# Minibinder design against a Paenibacillus rhizosphaerae phosphatase family enzyme

The target was the fructose-1,6-bisphosphatase/inositol monophosphatase family enzyme from Paenibacillus rhizosphaerae.

Target sequence: MAQKTKLADALLVTAPPNKGEKGPENVRLTAWSTGKLLPETTVIRMLGSVALQMAYVACGRMDAYWEHGQEVYDWMAGALLIEEAGGIATDMDGGPFTWGASGVIAGSRELCSGITGVLGY

Starting binder sequence: QSLRELMDELIEEFDRIMEDKSKSMRERVREAAAEMIDRAEGREPDEEFEEFMAELFGRMIERIRKLR

Predicted complex (target, then binder):
């Protein structure tokens, strides 16, 4: 897990959850959040695989992951791996990452807080 | 290389990494994640790949919990 604490120095990863009928809404949310975060960070990448991107965060090659939607099942194992690597995982508002979440933010505590703050949750 | 063969190899490497008691659990998990990325990169990220990754993470977490 990377030791970066400043969002301005962060390398972020995300994905637009385009599955099912919620796909278009989640894509719009991702476009919105990317627009808010991009001016505040070093780089944002979309690497195509949720699990792979969360592993990048766990190993410290990327700094934090975020994703809108309610795909808790898809995020659970990666979030646990990031926690074992010394990070945290939260809902978009910094609260518990549980069923009924509006998304996930995973990375260092400081970066997760920064992402929540920028997005206004 | 099939995903089953890759799974077996990654789990063996994970167990080997976890045996290095000179490193913290966090350091060992970071190394295991890096090894997984290095061996899994370049594969098509379809639904089968995502299921493979979820299973791999699950097996890694199970093993970590047994070491505590």
């Amino acid at each position: 897990m990377a030791q970066k604490t400043k969002l301005a120095d962060a390398l972020l990863v995300t994905a637009p959850p385009n599955k099912g009928e919620k796909g278009p809404e989640n894509v719009r949310l991702t476009a919105w959040s990317t627009g808010k975060l991009l001016p505040e960070t070093t780089v944002i990448r979309m690497l195509g695989s949720v699990a792979l991107q969360m592993a990048y965060v766990a190993c410290g090659r990327m700094d934090a992951y975020w994703e809108h939607g309610q795909e808790v099942y898809d995020w659970m194992a990666g979030a646990l791996l990031i926690e074992e690597a010394g990070g945290i995982a939260t809902d978009m508002d910094g609260g518990p990452f549980t069923w009924g979440a509006s998304g996930v933010i995973a990375g260092s505590r400081e970066l997760c807080s920064g992402i929540t703050g920028v997005l206004g949750y | 290389q099939s995903l089953r063969e890759l799974m077996d190899e990654l789990i063996e490497e994970f167990d080997r990494i976890m045996e290095d008691k000179s490193k913290s659990m966090r350091e060992r998990v970071r190394e295991a994640a890096a090894e997984m990325i290095d061996r899994a990169e370049g594969r098509e990220p379809d639904e089968e790949f995502e299921e493979f990754m979820a299973e791999l993470f699950g097996r890694m977490i199970e093993r970590i919990r047994k070491l505590r």

All structures and binding outcomes described here were computed, and none was measured.

## Binder helix 2 and the start of helix 3

The first trial, A34R in binder helix 2, ranked lower than the starting design, which remained the baseline. Alanine had rested against target C59, whereas arginine hydrogen-bonded to that residue's backbone, and binder E41 gained a salt bridge with target R61. The new polar contacts may not have made up for the lost packing.

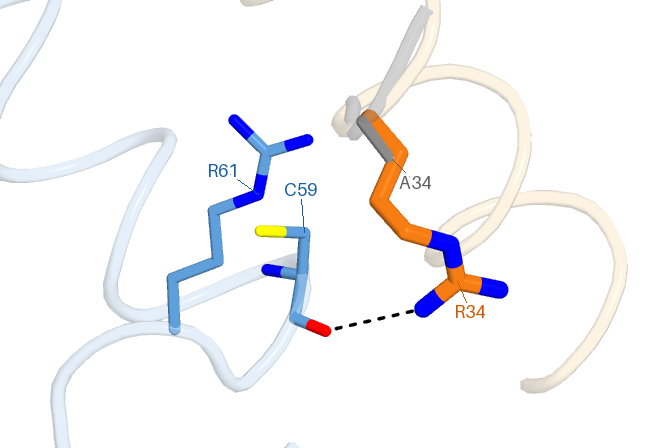
A34R is shown beside target C59 and R61, with the old side chain in gray, the new one in orange and target residues in blue. The close-ups each come from a single predicted structure, whose polar contacts are dashed; the text follows the consensus of the predictions, so the two can differ.

F49H, early in helix 3, was predicted to weaken binding greatly and was dropped. Phenylalanine had only grazed target S49, while histidine formed a hydrogen bond to it. That change does not explain the loss, although the more hydrophobic ring may have supported the binder's own fold.

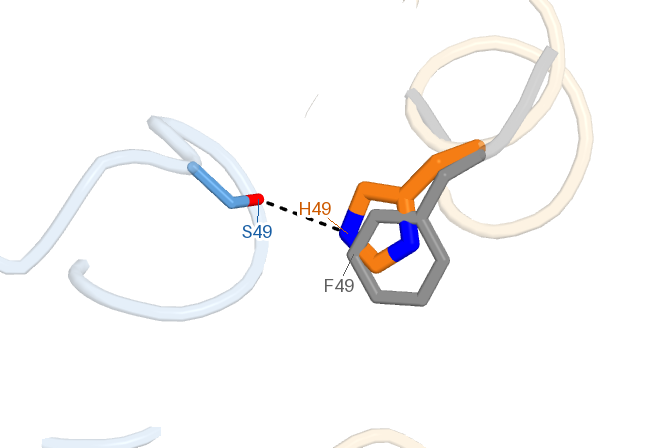
F49H is shown beside target S49.

I37V, in helix 2, ranked higher and became the baseline. Isoleucine had lain against target L52, A55, Y56 and C59, along one face of a helix, and valine kept A55 and Y56. Valine is also branched and hydrophobic but is one carbon smaller, so it may have let the helices settle together more comfortably.

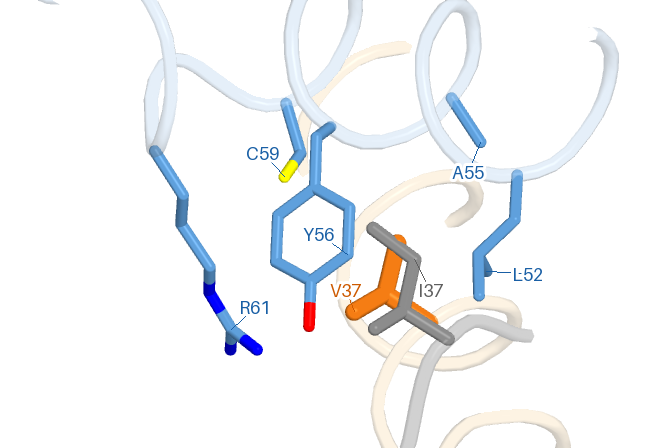
I37V is shown with target L52, A55, Y56, C59 and R61.

On this new baseline, A34G left predicted binding about the same and was not kept. Removing the methyl group reduced the packing against target C59 to a faint contact with C59 and R61, which suggests that this packing contributed little here.

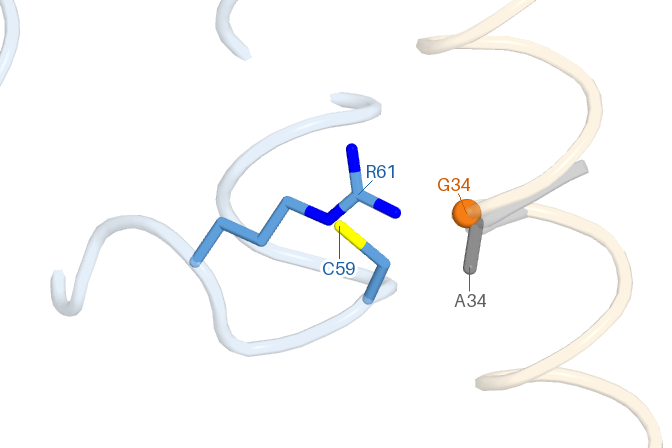
A34G is shown near target C59 and R61.

## The contact faces of helices 2 and 3

V29L/A33G/M53Y/I61L, spanning both helices, ranked far lower and was discarded. In the baseline, binder V29 had met target L81, E84 and A85, and binder A33 had met target A58 and C59. On helix 3, M53 had covered target A51 and L52, and I61 had covered target L80 and L81. The variant could not be placed reliably on the target, and no single replacement could be blamed.

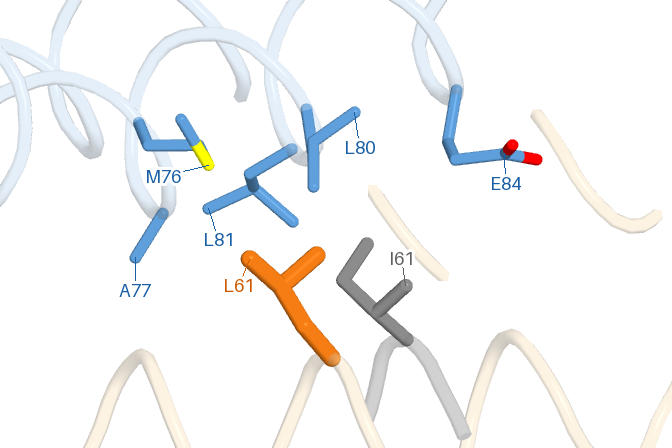
I61L is shown with target M76, A77, L80, L81 and E84.

The helix 2 replacement R30F was predicted to weaken binding sharply, so arginine stayed. Phenylalanine preserved the contact with target M1 and added one with target C59, which leaves the loss unexplained by the contacts. A rigid, wholly nonpolar ring may have been poorly suited to a site that had held a flexible, charged chain.

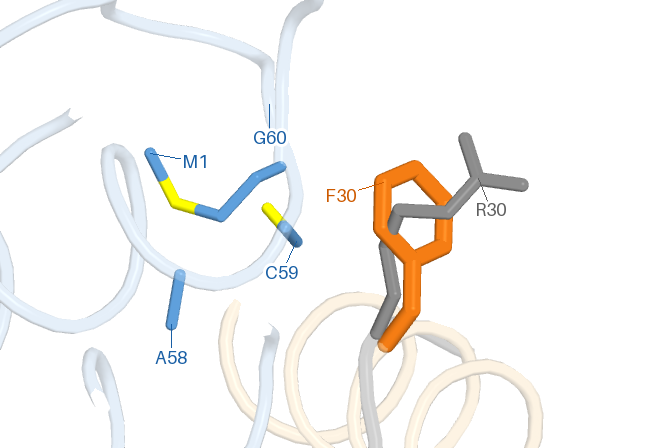
R30F is shown with target M1, A58, C59 and G60.

Near the end of helix 3, I64Y ranked lower and was set aside. Tyrosine lay against target E84, as isoleucine had, and also hydrogen-bonded to it. Elsewhere, however, binder P45 lost target S49, binder E50 lost its bond to the backbone of target A51, and binder F57 lost target A55. Accommodating the ring may have shifted the whole helix.

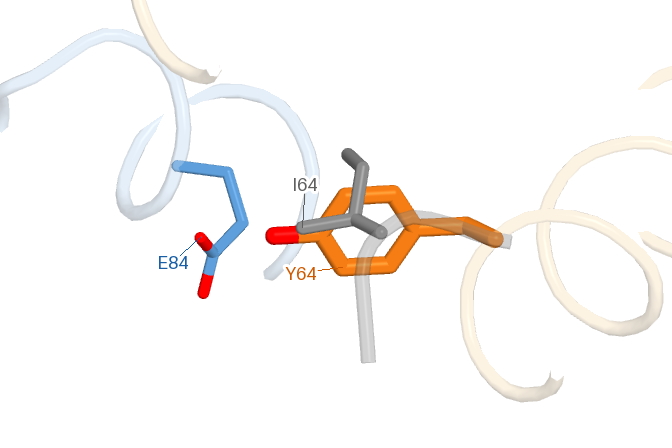
I64Y is shown beside target E84.

One turn earlier, I61Y made no clear difference to predicted binding, and the baseline stood. Isoleucine had contacted target L80 and L81, while tyrosine reached M76, A77 and L80. Binder I64 and R68 also gained contact with target L80, but binder P45 left target G48 and S49, and binder E50 lost its hydrogen bond to S49. Gains at one end of the interface seem to have offset losses at the other.

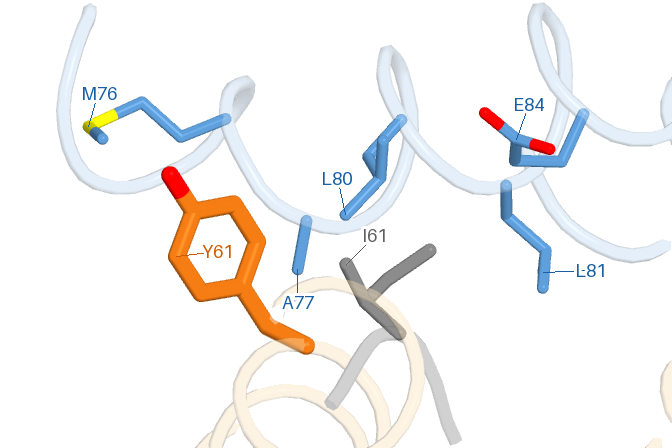
I61Y is shown with target M76, A77, L80, L81 and E84.

## The connecting loop and the middle of the interface

P45H, in the loop between helices 2 and 3, ranked level with the baseline and was not adopted. Proline had nestled against target G48 and S49. Histidine kept S49 and hydrogen-bonded to the backbone of target L47, apparently an even exchange of packing for a polar contact.

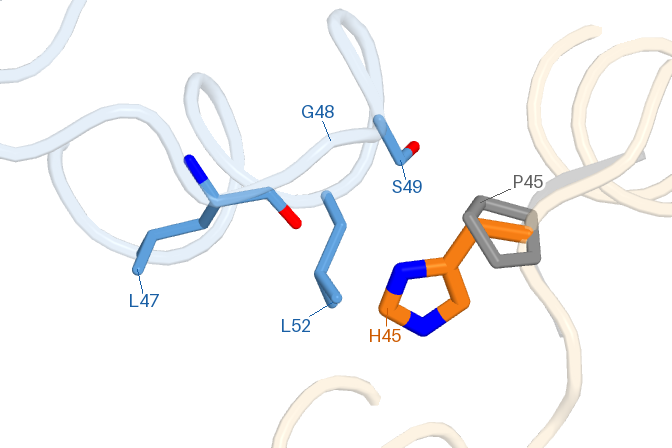
P45H is shown with target L47, G48, S49 and L52.

A54I, in helix 3, was predicted to strengthen binding and was carried forward. Alanine had scarcely reached target A77, whereas isoleucine made contact with target D74. The larger side chain probably filled space left open between the helices, although the D74 contact did not persist as a steady feature later.

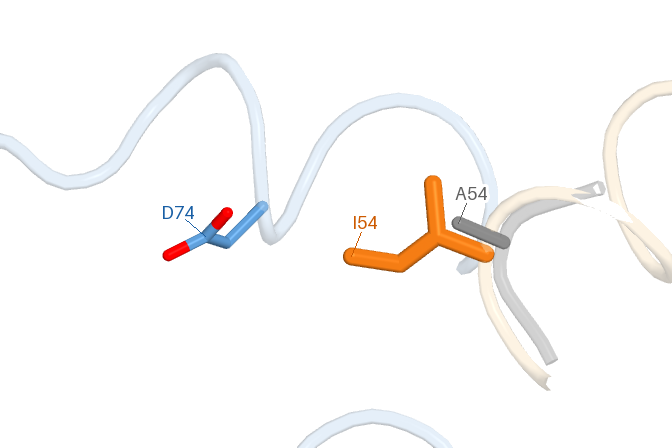
A54I is shown beside target D74.

The next trial, R26K/M36V/M53L/G58L, ranked higher and became the baseline. In helix 2, lysine kept arginine's contacts with target A85 and G86, while V36 gave up methionine's marginal contact with target A55 and L81. In helix 3, L53 covered target A51 and L52 as methionine had, and L58 settled against target A77, which glycine had only brushed. Binder A40 gained contact with target L52, and binder F49 lost its packing against target S49.

Leucine offers more nonpolar surface than glycine and favors a helix more strongly, making G58L a plausible contributor. None of these replacements was tried alone, however, so the gain belonged to the set.

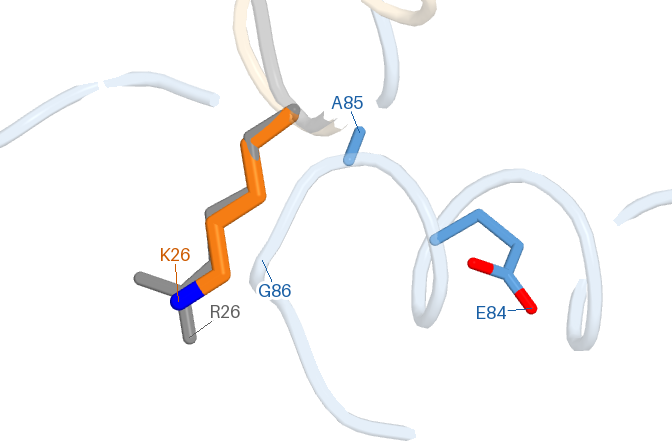
R26K is shown with target E84, A85 and G86.

With A33T in helix 2, predicted binding was essentially unchanged, and alanine was retained. Threonine kept target C59 and exchanged A58 for A55, while binder E41 gained packing and a hydrogen bond with target Y56. The site appeared to have room for a small branched side chain without benefiting from it.

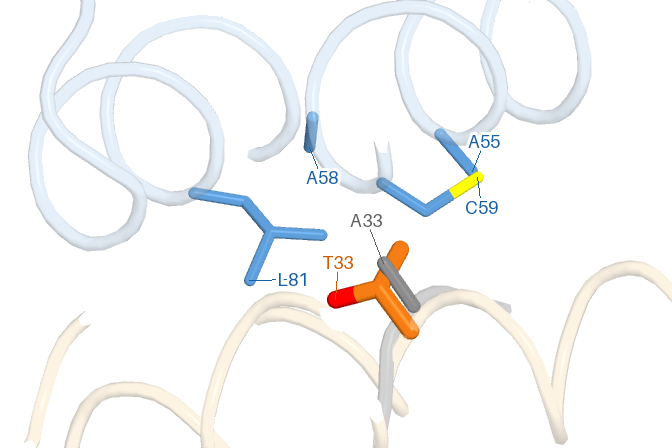
A33T is shown with target A55, A58, C59 and L81.

## Around target S49 to L52 and the neighboring helix

M25S/E50S/L53R/M60I ranked far below the baseline and was rejected. Binder E50 had packed along target S49, V50 and A51, hydrogen-bonding to S49 and to the backbone of V50 and A51. Binder L53 had covered target A51 and L52, while binder M25 and M60 had only skimmed target E84 and L81, respectively.

No dependable bound arrangement emerged for the variant. Glutamate suits the exposed backbone NH groups at the start of a helix, so shortening it while placing a positive charge over the adjacent nonpolar patch could have been costly. The trial did not separate these effects.

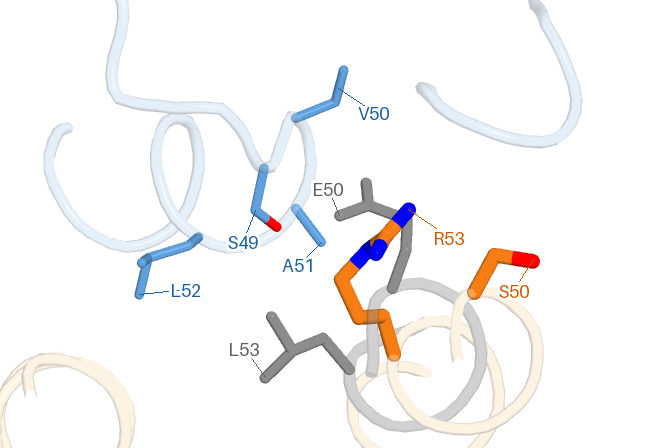
L53R and E50S are shown with target S49, V50, A51 and L52.

A40L, at the end of helix 2, ranked about the same and was not carried forward. Despite its size, leucine touched target L52 less than alanine had. Binder E41 gained a hydrogen bond to target Y56 and binder F49 regained target S49, but binder E50 lost its packing against target A51. The added bulk seemed merely to redistribute contacts.

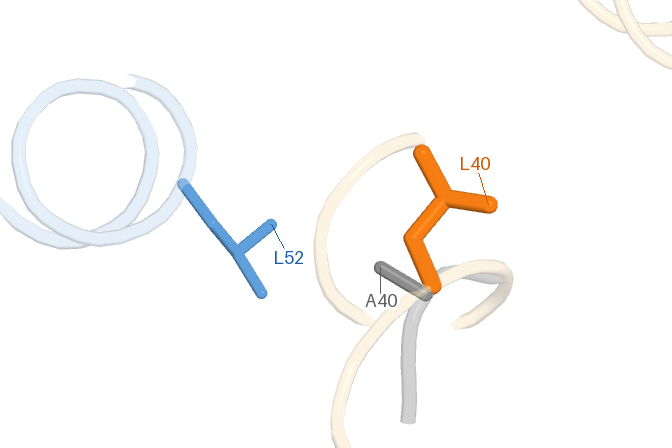
A40L is shown beside target L52.

E50I/F57Y/L58I/R68I, along helix 3 and at the binder's C terminus, was predicted to weaken binding and was dropped. I50 still touched target S49 but lacked glutamate's hydrogen bonds. Y57 kept phenylalanine's contacts with target A51, A77, G78 and L81, lost A55, and bonded to the A51 backbone. I58 drew back from target A77, I68 lost the salt bridge to target E84, and binder I61 lost target L81. Removing polar anchors at both ends of the helix was a plausible cause, though it was not isolated.

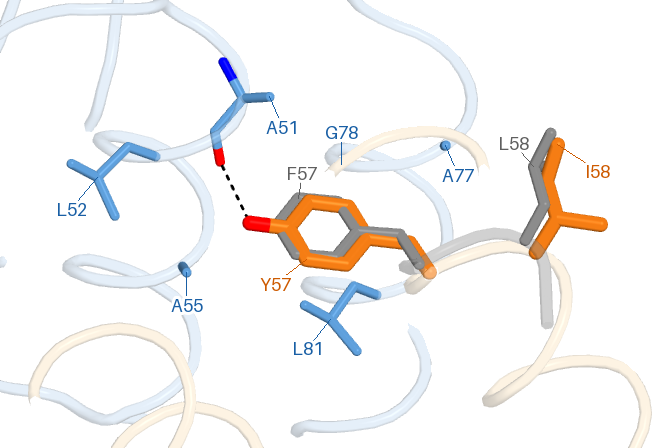
F57Y and L58I are shown with target A51, L52, A55, A77, G78 and L81.

## From the helix 2 edge to the center of the interface

K26R/V29L/R39I/L53Y ranked much lower, leaving the baseline in place. Binder R26 retained only a trace of lysine's contact with target A85 and none with G86. L29 met target E84 and A85 as valine had, and binder position 39 made no lasting contact before or after. Y53 kept target L52 but lost A51.

Elsewhere, binder R30 let go of target M1 and the A85 backbone, and binder P45 left target S49. A new hydrogen bond from binder E41 to target Y56 and a salt bridge from binder R65 to target E84 evidently did not compensate. V29L and tyrosine at 53 had also appeared together in an earlier large loss, which cast suspicion on the pair without singling out either.

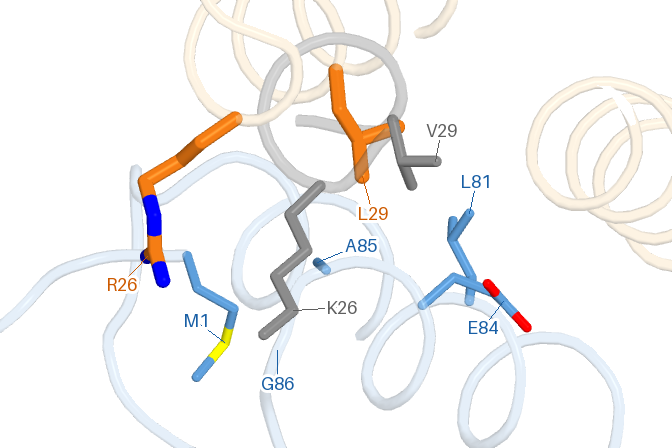
V29L and K26R are shown with target M1, L81, E84, A85 and G86.

R30H had little effect on predicted binding, and arginine was kept. Arginine had lain against target M1 and A85 and bonded to the A85 backbone, whereas histidine only brushed target M1, A58 and C59. Binder R65 gained a salt bridge to target E84, which may have compensated. Set beside R30F, this suggested that polarity mattered more here than the presence of a ring, although the baselines differed.

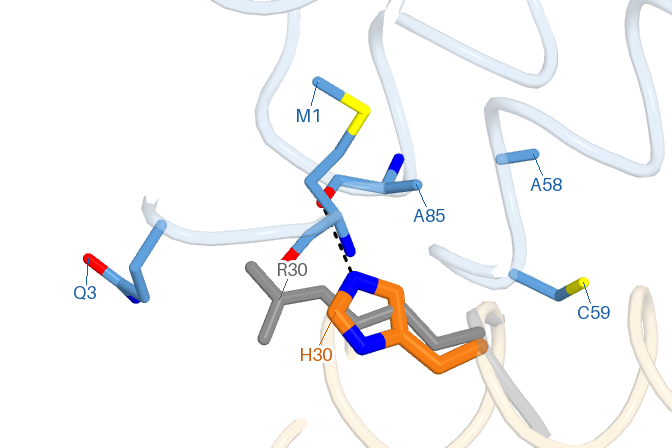
R30H is shown with target M1, Q3, A58, C59 and A85.

A34R, tried again on the current baseline, ranked about level and was not adopted. This time arginine preserved alanine's packing against target C59 as well as bonding to its backbone, but it sat near the like charge of target R61. Repulsion may have cancelled the benefit of the bond, while the preserved packing may explain why the earlier loss did not recur.

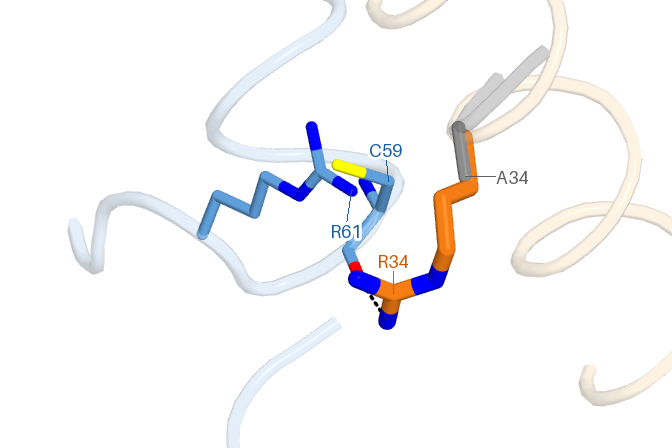
A34R is shown near target C59 and R61.

F57R, in the middle of helix 3, was predicted to weaken binding severely and was rejected. Phenylalanine had filled a pocket between two target helices, lined by A51, A55, A77, G78 and L81. Arginine bonded to the A51 backbone but packed only against A77 and L81. Binder P45 also lost target G48 and S49, and binder E50 lost its packing against target V50. The likely cost was burying a charge in a nonpolar pocket that it filled less well.

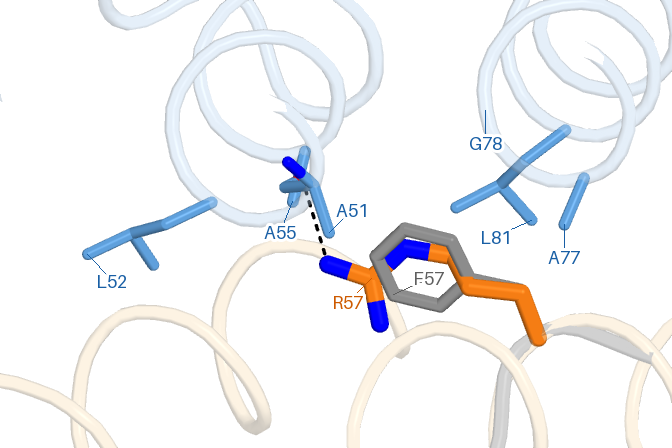
F57R is shown with target A51, L52, A55, A77, G78 and L81.

## The interface as a whole

The best design carried R26K/M36V/I37V/M53L/A54I/G58L. It ranked far higher than the starting design, and its interface was predicted with confidence.

Final binder sequence: QSLRELMDELIEEFDRIMEDKSKSMKERVREAAAEVVDRAEGREPDEEFEEFLIELFLRMIERIRKLR

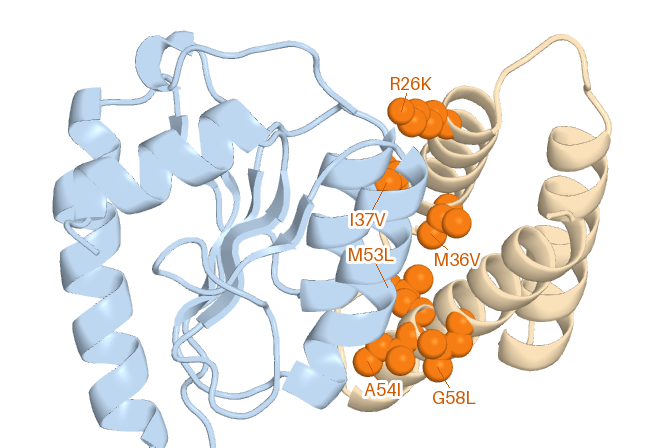
The whole final complex is shown with the target in pale blue, the binder in pale orange and the side chains that differ from the start as orange spheres.

The predictions favored a hydrophobic center, with binder F57 in the pocket formed by target A51, A55, A77, G78 and L81. Around it, the clearest single gains came from a smaller valine at binder position 37 and a larger isoleucine at 54. Binder V29, L53, L58, I61 and I64 completed the aliphatic surface, although the two leucines were supported only as part of a set. Alanine was sufficient at binder positions 33, 34 and 40.

At the edges, the favored design kept polar anchors: binder E50 at target S49 to A51, binder D38 and R68 in salt bridges with target R61 and E84, respectively, and binder R30 at the backbone of target A85. Their individual worth was less certain, since D38 was never varied, E50 and R68 changed only in combinations, and histidine was tolerated at 30.

The predictions argued against arginine at binder position 57, phenylalanine at 30, histidine at 49 and tyrosine at 64. More tentatively, they disfavored removing E50 or pairing leucine at 29 with tyrosine at 53. No single replacement that added a hydrogen bond ranked higher, so the models favored fitting nonpolar side chains to the available space while preserving the existing polar anchors.